A nanobody against a Paenibacillaceae carrier domain

The target was a carrier domain-containing protein from Paenibacillaceae.

Target sequence: MERNQEALKRRLVELAFEIAGEGELGEDQDYEVYLTSPLPELGVDSLTALELAVHLEREFGTRLEEQELTQIRTLEDIVRFVEAKGD

Starting nanobody, numbered sequentially along the chain: QVQLVESGGGLVQAGGSLRLSCAASGYTFSLPALGWFRQAPGKEREGVAAMAWSMELTLYADSVKGRFTISRDKGKNTVYLQMDSLKPEDTATYYCAARTTDKGGKRQYHWGQGTQVTVSS

Predicted complex (target, then binder):
Amino acid sequence: MERNQEALKRRLVELAFEIAGEGELGEDQDYEVYLTSPLPELGVDSLTALELAVHLEREFGTRLEEQELTQIRTLEDIVRFVEAKGD
Amino acid sequence: QVQLVESGGGLVQAGGSLRLSCAASGYTFSLPALGWFRQAPGKEREGVAAMAWSMELTLYADSVKGRFTISRDKGKNTVYLQMDSLKPEDTATYYCAARTTDKGGKRQYHWGQGTQVTVSS
Repeated sequence: MERNQEALKRRLVELAFEIAGEGELGEDQDYEVYLTSPLPELGVDSLTALELAVHLEREFGTRLEEQELTQIRTLEDIVRFVEAKGD
Repeated sequence: QVQLVESGGGLVQAGGSLRLSCAASGYTFSLPALGWFRQAPGKEREGVAAMAWSMELTLYADSVKGRFTISRDKGKNTVYLQMDSLKPEDTATYYCAARTTDKGGKRQYHWGQGTQVTVSS
């Protein structure tokens, strides 16, 4: 089964906006800009970060550890952890 | 609809301990996460500790790691913050916060009234 990294990136950006509620996604957009934005700029705080982690486990089966959560600065960091754990 | 009630604050000597409680009521069955924030006079409110309900996953501010422990009591919908080795800089109003989803699917914060913690030297 072929991995679809672009679908993962797109879904993470969508989840961040759904959970944090900051700003709007661009209409035609290059999600790469949002993937590299610092999480606080996207409206993600400690509660929303935990909520995001719950959704990641449910949707992708990826379980983030506490140590990994403290290292995450951007959504791109999350993509790397999800890919590293593989399912 | 969600109500959060903090208790357990007070005055304590440096090096002492307090345990804060946050009792959640109302529509609390599926809360994704619950946490503690604090605000000292003249400062912005900051996250202290948070816990994801379904994953037993916790986050702590660097300034409290090793001294504070967040925990919960499943049977009572209650979250605790055990605060040990308290310092004067821990003096603040402590708030319990949760996020819920309303009827329209929008997520929103709910805050407790706050409980004062004062640590004297």

All structures and binding outcomes described here were predicted by computation, and none was measured in an experiment.

The first design, G35N/R107Q, scored far below the starting nanobody, which remained the working design. The binder's R107, in CDR3, had lain against target I19 and formed a salt bridge with E51, while G35 in CDR1 only grazed target L47. Glutamine lacks the charge for that bridge, and asparagine needs room that glycine does not. Either could have mattered, but the variant could not be placed reliably on the target.

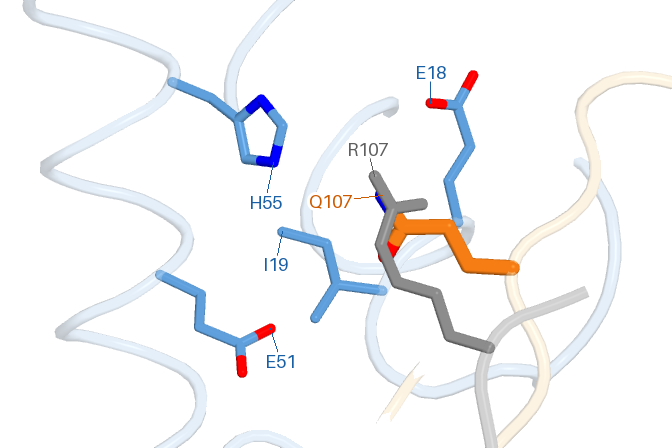
R107Q near target E18, I19, E51 and H55, with the old side chain gray, the new one orange and target residues blue. In every panel, a dashed line is a polar contact in that particular model; some don't hold up in repeat predictions, and the text doesn't count them.

A52M/S54I, both in CDR2, came out behind in the prediction. The binder's A52 had rested on target L50, and its S54 had brushed target V54. Larger hydrophobic side chains can cover such a patch if they fit, but no dependable binding geometry emerged to show whether these did.

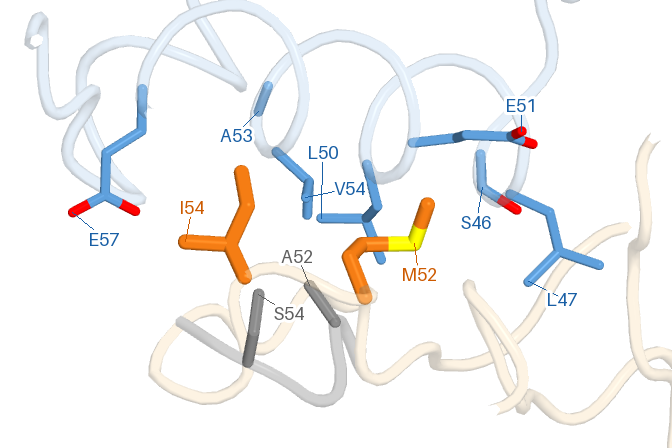
A52M/S54I laid onto the earlier design's pose, near target L50, E51, A53 and V54.

The CDR3 pair A97G/Y109F also scored below the working design, with an uncertain pose. The binder's Y109 had packed on target L47 and hydrogen-bonded to D45. Phenylalanine keeps the ring but lacks the hydroxyl, a plausible cost beside an aspartate. Glycine at 97, where alanine had scarcely reached L47, may also have loosened the loop's base.

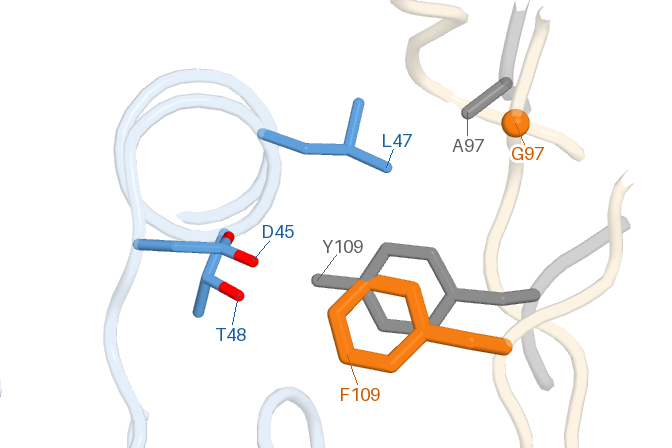
A97G/Y109F near target D45, L47 and T48.

With L57F/A98F, the prediction again fell behind and gave no trustworthy placement. The binder's L57, in CDR2, had nestled among target L50, E65, E66 and L69, whereas A98 was only marginally in touch with L47. A rigid ring might have fitted poorly at either position.

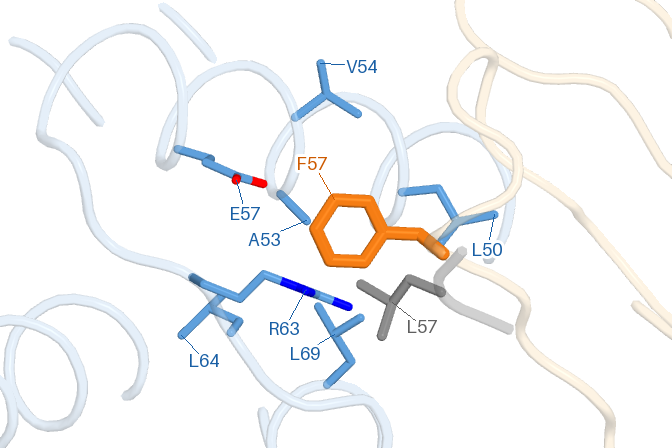
L57F near target L50, A53, V54 and L69.

K103R scored about level with the working design and was not kept. Neither lysine nor arginine at this CDR3 position made lasting contact with the target, consistent with an exchange of like charges away from the interface.

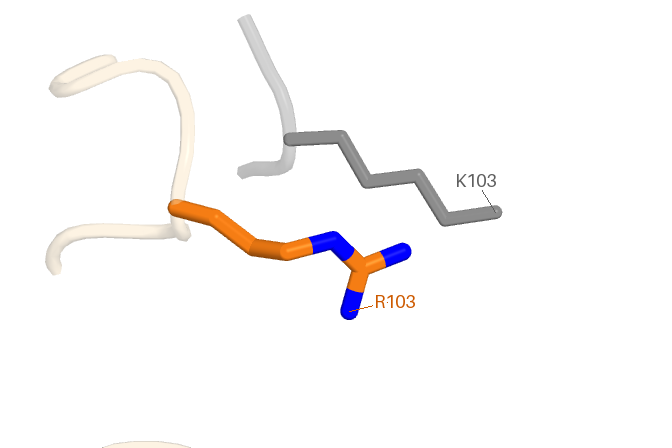
K103R, with the old binder laid onto the new pose and no target residue close enough to draw.

A52V/A98I left the prediction essentially unchanged and was set aside. Valine at binder position 52 kept the contact with target L50 and reached V54, while I98 made no persistent contact. The binder's Y60 gained packing on target E66, but its M55 lost V54 and its L57 lost E66. Contacts seemed to have been redistributed without net gain.

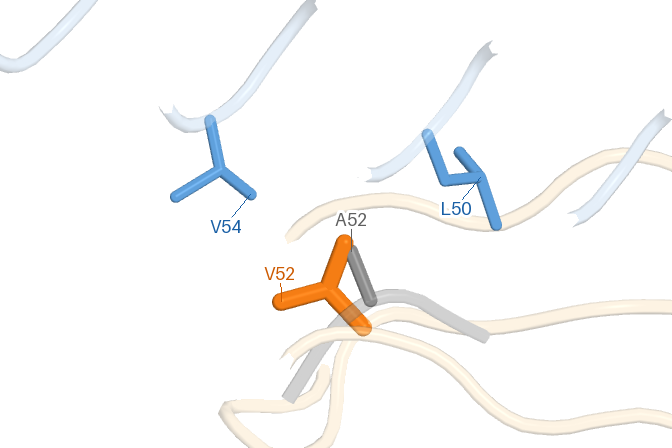
A52V beside target L50 and V54.

L59Y likewise scored on a par with the working design and was not adopted. In CDR2, leucine had touched target S46, L50 and L69, and tyrosine retained S46 and L69 but gave up L50. The position apparently accommodated an aromatic ring without benefiting from it.

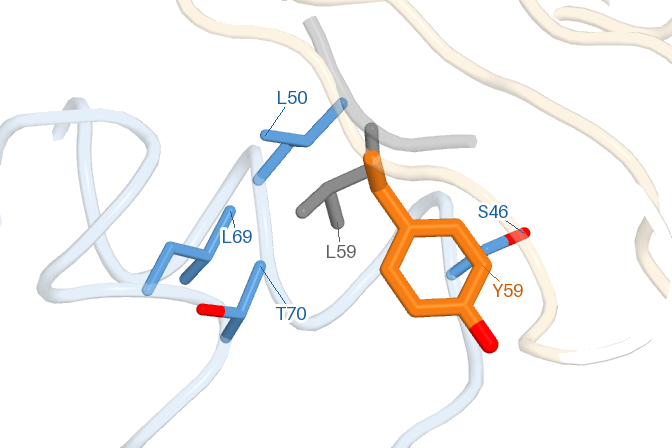
L59Y near target S46, L50, L69 and T70.

R99N/R107N came out behind in the prediction, with no reliable pose. The binder's R99, in CDR3, had hydrogen-bonded to the backbone of target I19, packed on L47 and T48, and joined R107 in pairing with E51. Short, neutral asparagines offer neither that reach nor that charge, so the acidic E51 was probably left without its partners.

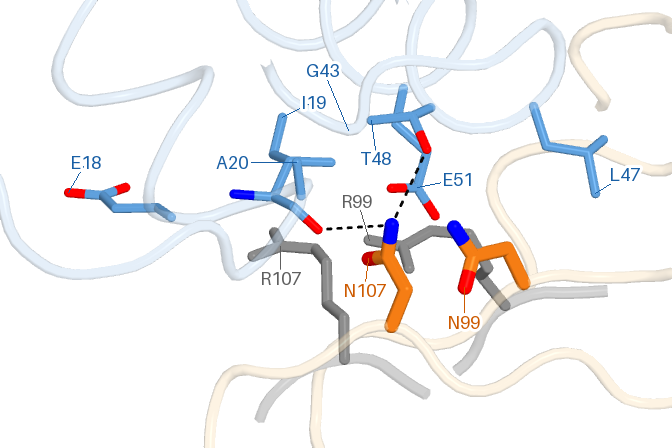
R99N/R107N near target I19, L47, T48 and E51.

A52L/M55R scored above the starting nanobody and became the working design. The binder's M55, in CDR2, had packed on target V54, E57 and R63. Arginine still lay against R63, despite their like charges, and formed salt bridges with E57 and E65 and a hydrogen bond to the L64 backbone. Meanwhile, binder L52 covered target V54 as well as L50. Pairing with the acidic residues was an attractive explanation, although the two mutations were not tested separately.

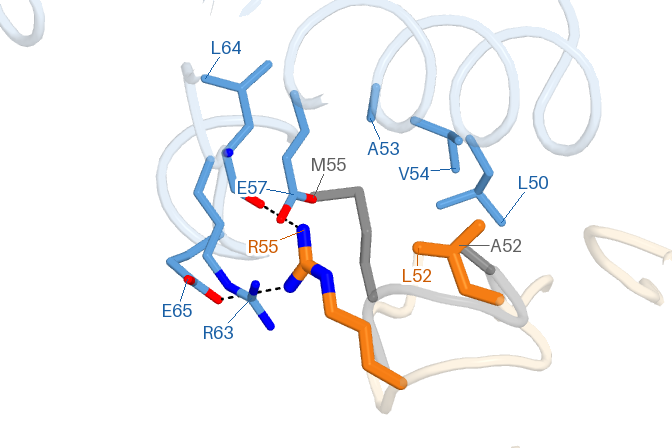
A52L/M55R near target L50, V54, E57, R63, L64 and E65.

R99Y/Y109T fell far behind this working design in the prediction, and its placement was doubtful. Tyrosine at 99 could not reproduce arginine's salt bridge with target E51. Threonine at 109 retained a hydroxyl, but was probably too short to span target D45 and L47 as the ring had.

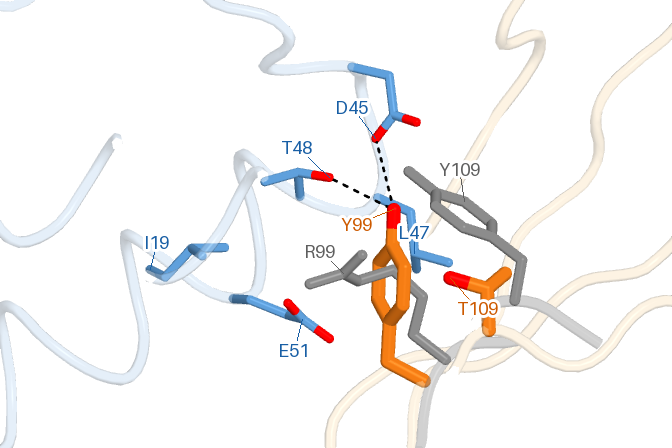
R99Y/Y109T near target I19, D45, L47, T48 and E51.

A33V/Y109A also scored far below the working design and could not be positioned with confidence. Alanine at 109 removed both the ring that had covered target L47 and the group bonded to D45. In CDR1, branched valine may additionally have crowded the spot where binder A33 met target L50.

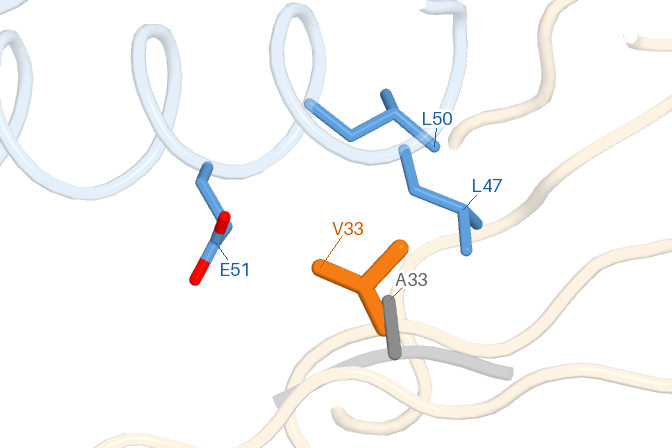
A33V near target L47, L50 and E51.

P32L came out ahead in the prediction and was carried forward. Proline and leucine at this CDR1 position both packed on target E51. The new contacts appeared in CDR3, where binder R107 gained a salt bridge with target E18 and a hydrogen bond to H55. The gain belonged to this single mutation but may have been indirect, with the change in CDR1 letting the neighboring loop settle differently.

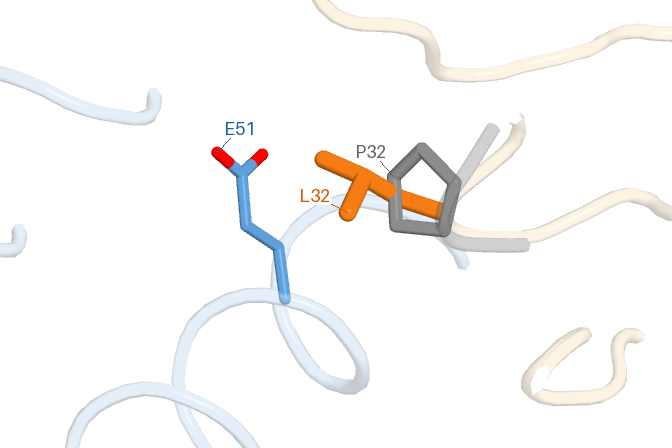
P32L beside target E51.

L34M/T100S scored about the same as the working design, which stayed in place. Methionine at binder position 34 skimmed target L47 as leucine had, and neither threonine nor serine at 100 engaged the target consistently. Binder R107 lost its packing on target I19 at no evident cost.

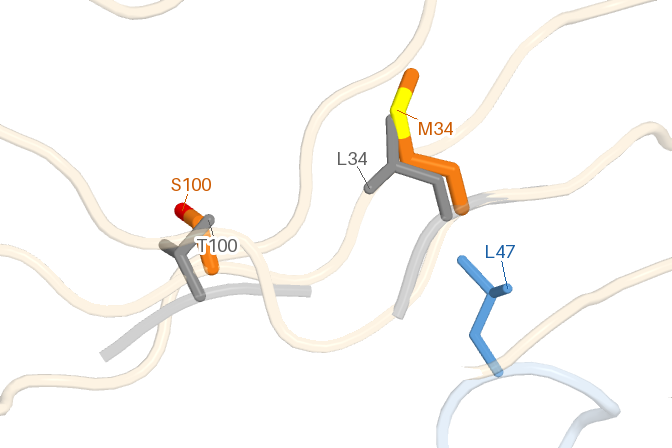
L34M/T100S, with target L47 drawn.

For R55W/A98F, the prediction came out far behind. Tryptophan at binder position 55 packed on target V54, E57 and R63, but the salt bridges and backbone hydrogen bond of arginine were gone. F98 found no stable contact. Elsewhere, binder L32 lost target E51, binder L59 lost L50, and binder R107 lost its bridge to E18. Nonpolar bulk seemed a poor substitute for charge at 55, although A98F, now present in two lower-scoring designs, could have contributed.

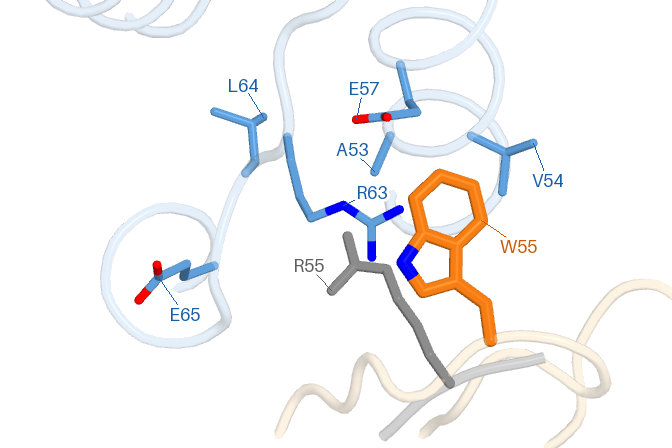
R55W near target V54, E57, R63, L64 and E65.

L52A/T101I scored above the working design and replaced it. Restoring alanine at binder position 52 left only glancing contact with target L50 and V54, and framework residue F37 lost its contact with target D45. Neither threonine nor isoleucine at 101 in CDR3 touched the target steadily, so the contacts did not explain the gain. The result did suggest that leucine at 52 was dispensable, pointing to R55 as the likelier source of the earlier A52L/M55R improvement.

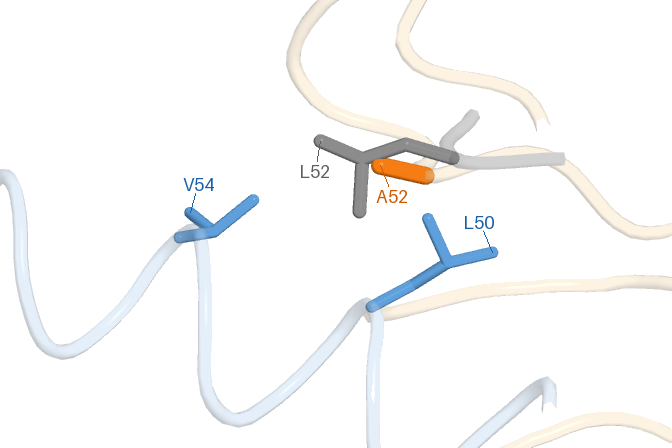
L52A beside target L50 and V54.

R107E/Y109W came out far behind in the prediction, without a credible pose. Glutamate put a negative charge where binder R107 had paired with target E18 and E51, making repulsion likely. Tryptophan at 109 also exchanged the hydroxyl available to target D45 for a larger ring system.

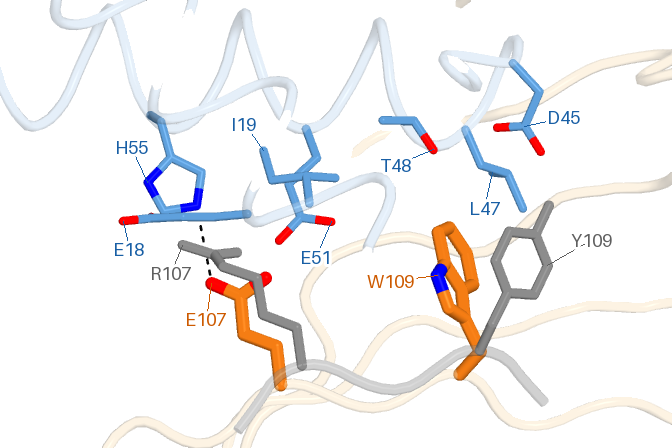
R107E/Y109W near target E18, D45, L47, E51 and H55.

L34K/T58D scored far below the working design and left the binding geometry unresolved. The binder's T58, in CDR2, had hydrogen-bonded to target E66, which an aspartate would tend to repel. Lysine at 34 introduced charge at a position that had tolerated nonpolar methionine, and may have disturbed the nanobody's own packing.

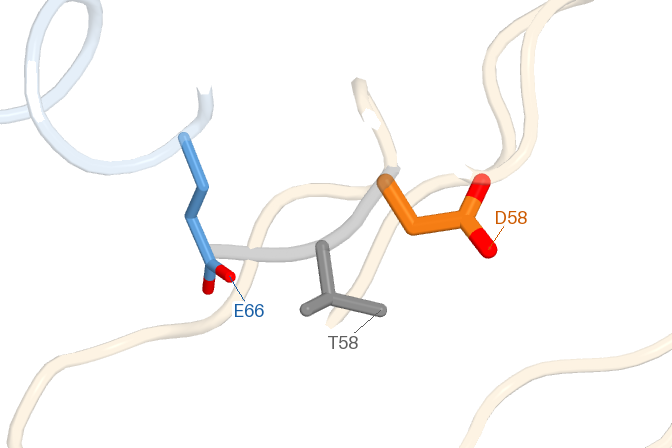
T58D beside target E66.

R107Y/Y109N also landed far behind in the prediction. Tyrosine at binder position 107 lay against target E18, I19 and E51, but lacked the salt bridges and the hydrogen bond to H55. N109 held on to neither target D45 nor L47. Binder R99 gained packing on target I19, which evidently did not make up for the losses.

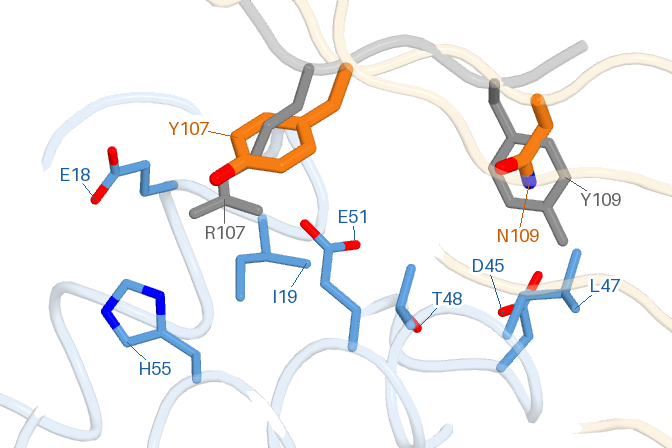
R107Y/Y109N near target E18, I19, D45, L47, E51 and H55.

The best design overall was the one reached with L52A/T101I, which differed from the start by P32L/M55R/T101I. It scored far above the starting nanobody, and its predicted interface was of moderate confidence.

Final sequence: QVQLVESGGGLVQAGGSLRLSCAASGYTFSLLALGWFRQAPGKEREGVAAMAWSRELTLYADSVKGRFTISRDKGKNTVYLQMDSLKPEDTATYYCAARTIDKGGKRQYHWGQGTQVTVSS

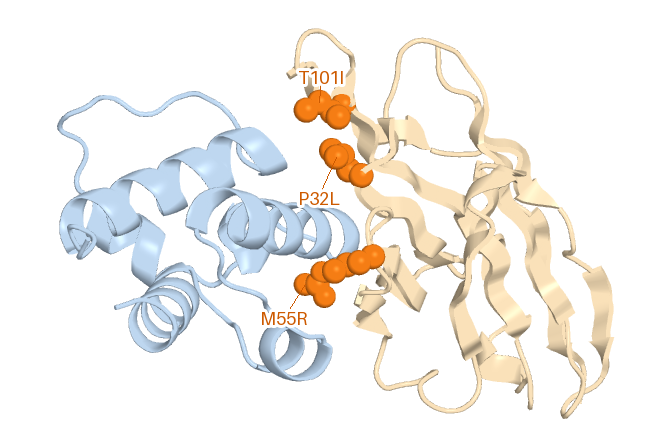
The final complex, with the target pale blue, the binder pale orange and side chains that differ from the start as orange spheres.

The predictions favored long, positively charged side chains facing the target's acidic groups. Binder R55 paired with target E57 and E65, R99 with E51, and R107 with E18 and E51, each adding a hydrogen bond nearby. Tyrosine at binder position 109 supplied both a ring for target L47 and a hydroxyl for D45. Every design that replaced one of these arginines or this tyrosine scored lower, though always with a second mutation present.

Between these polar sites, the predictions favored moderate hydrophobic packing. Binder L57 and L59 covered target L50 and L69, F37 met L47, and A50 met S46, while T58 offered a neutral hydrogen-bonding partner to target E66. Leucine was preferred to proline at binder position 32, and alanine sufficed at 52. Isoleucine at 101 accompanied a gain without a clear role.

The changes to avoid, on these predictions, were removing the arginines' charge, placing acidic residues opposite target glutamates, and altering binder Y109. Phenylalanine at 98 appeared only in lower-scoring designs, and extra bulk at 59 brought no predicted advantage.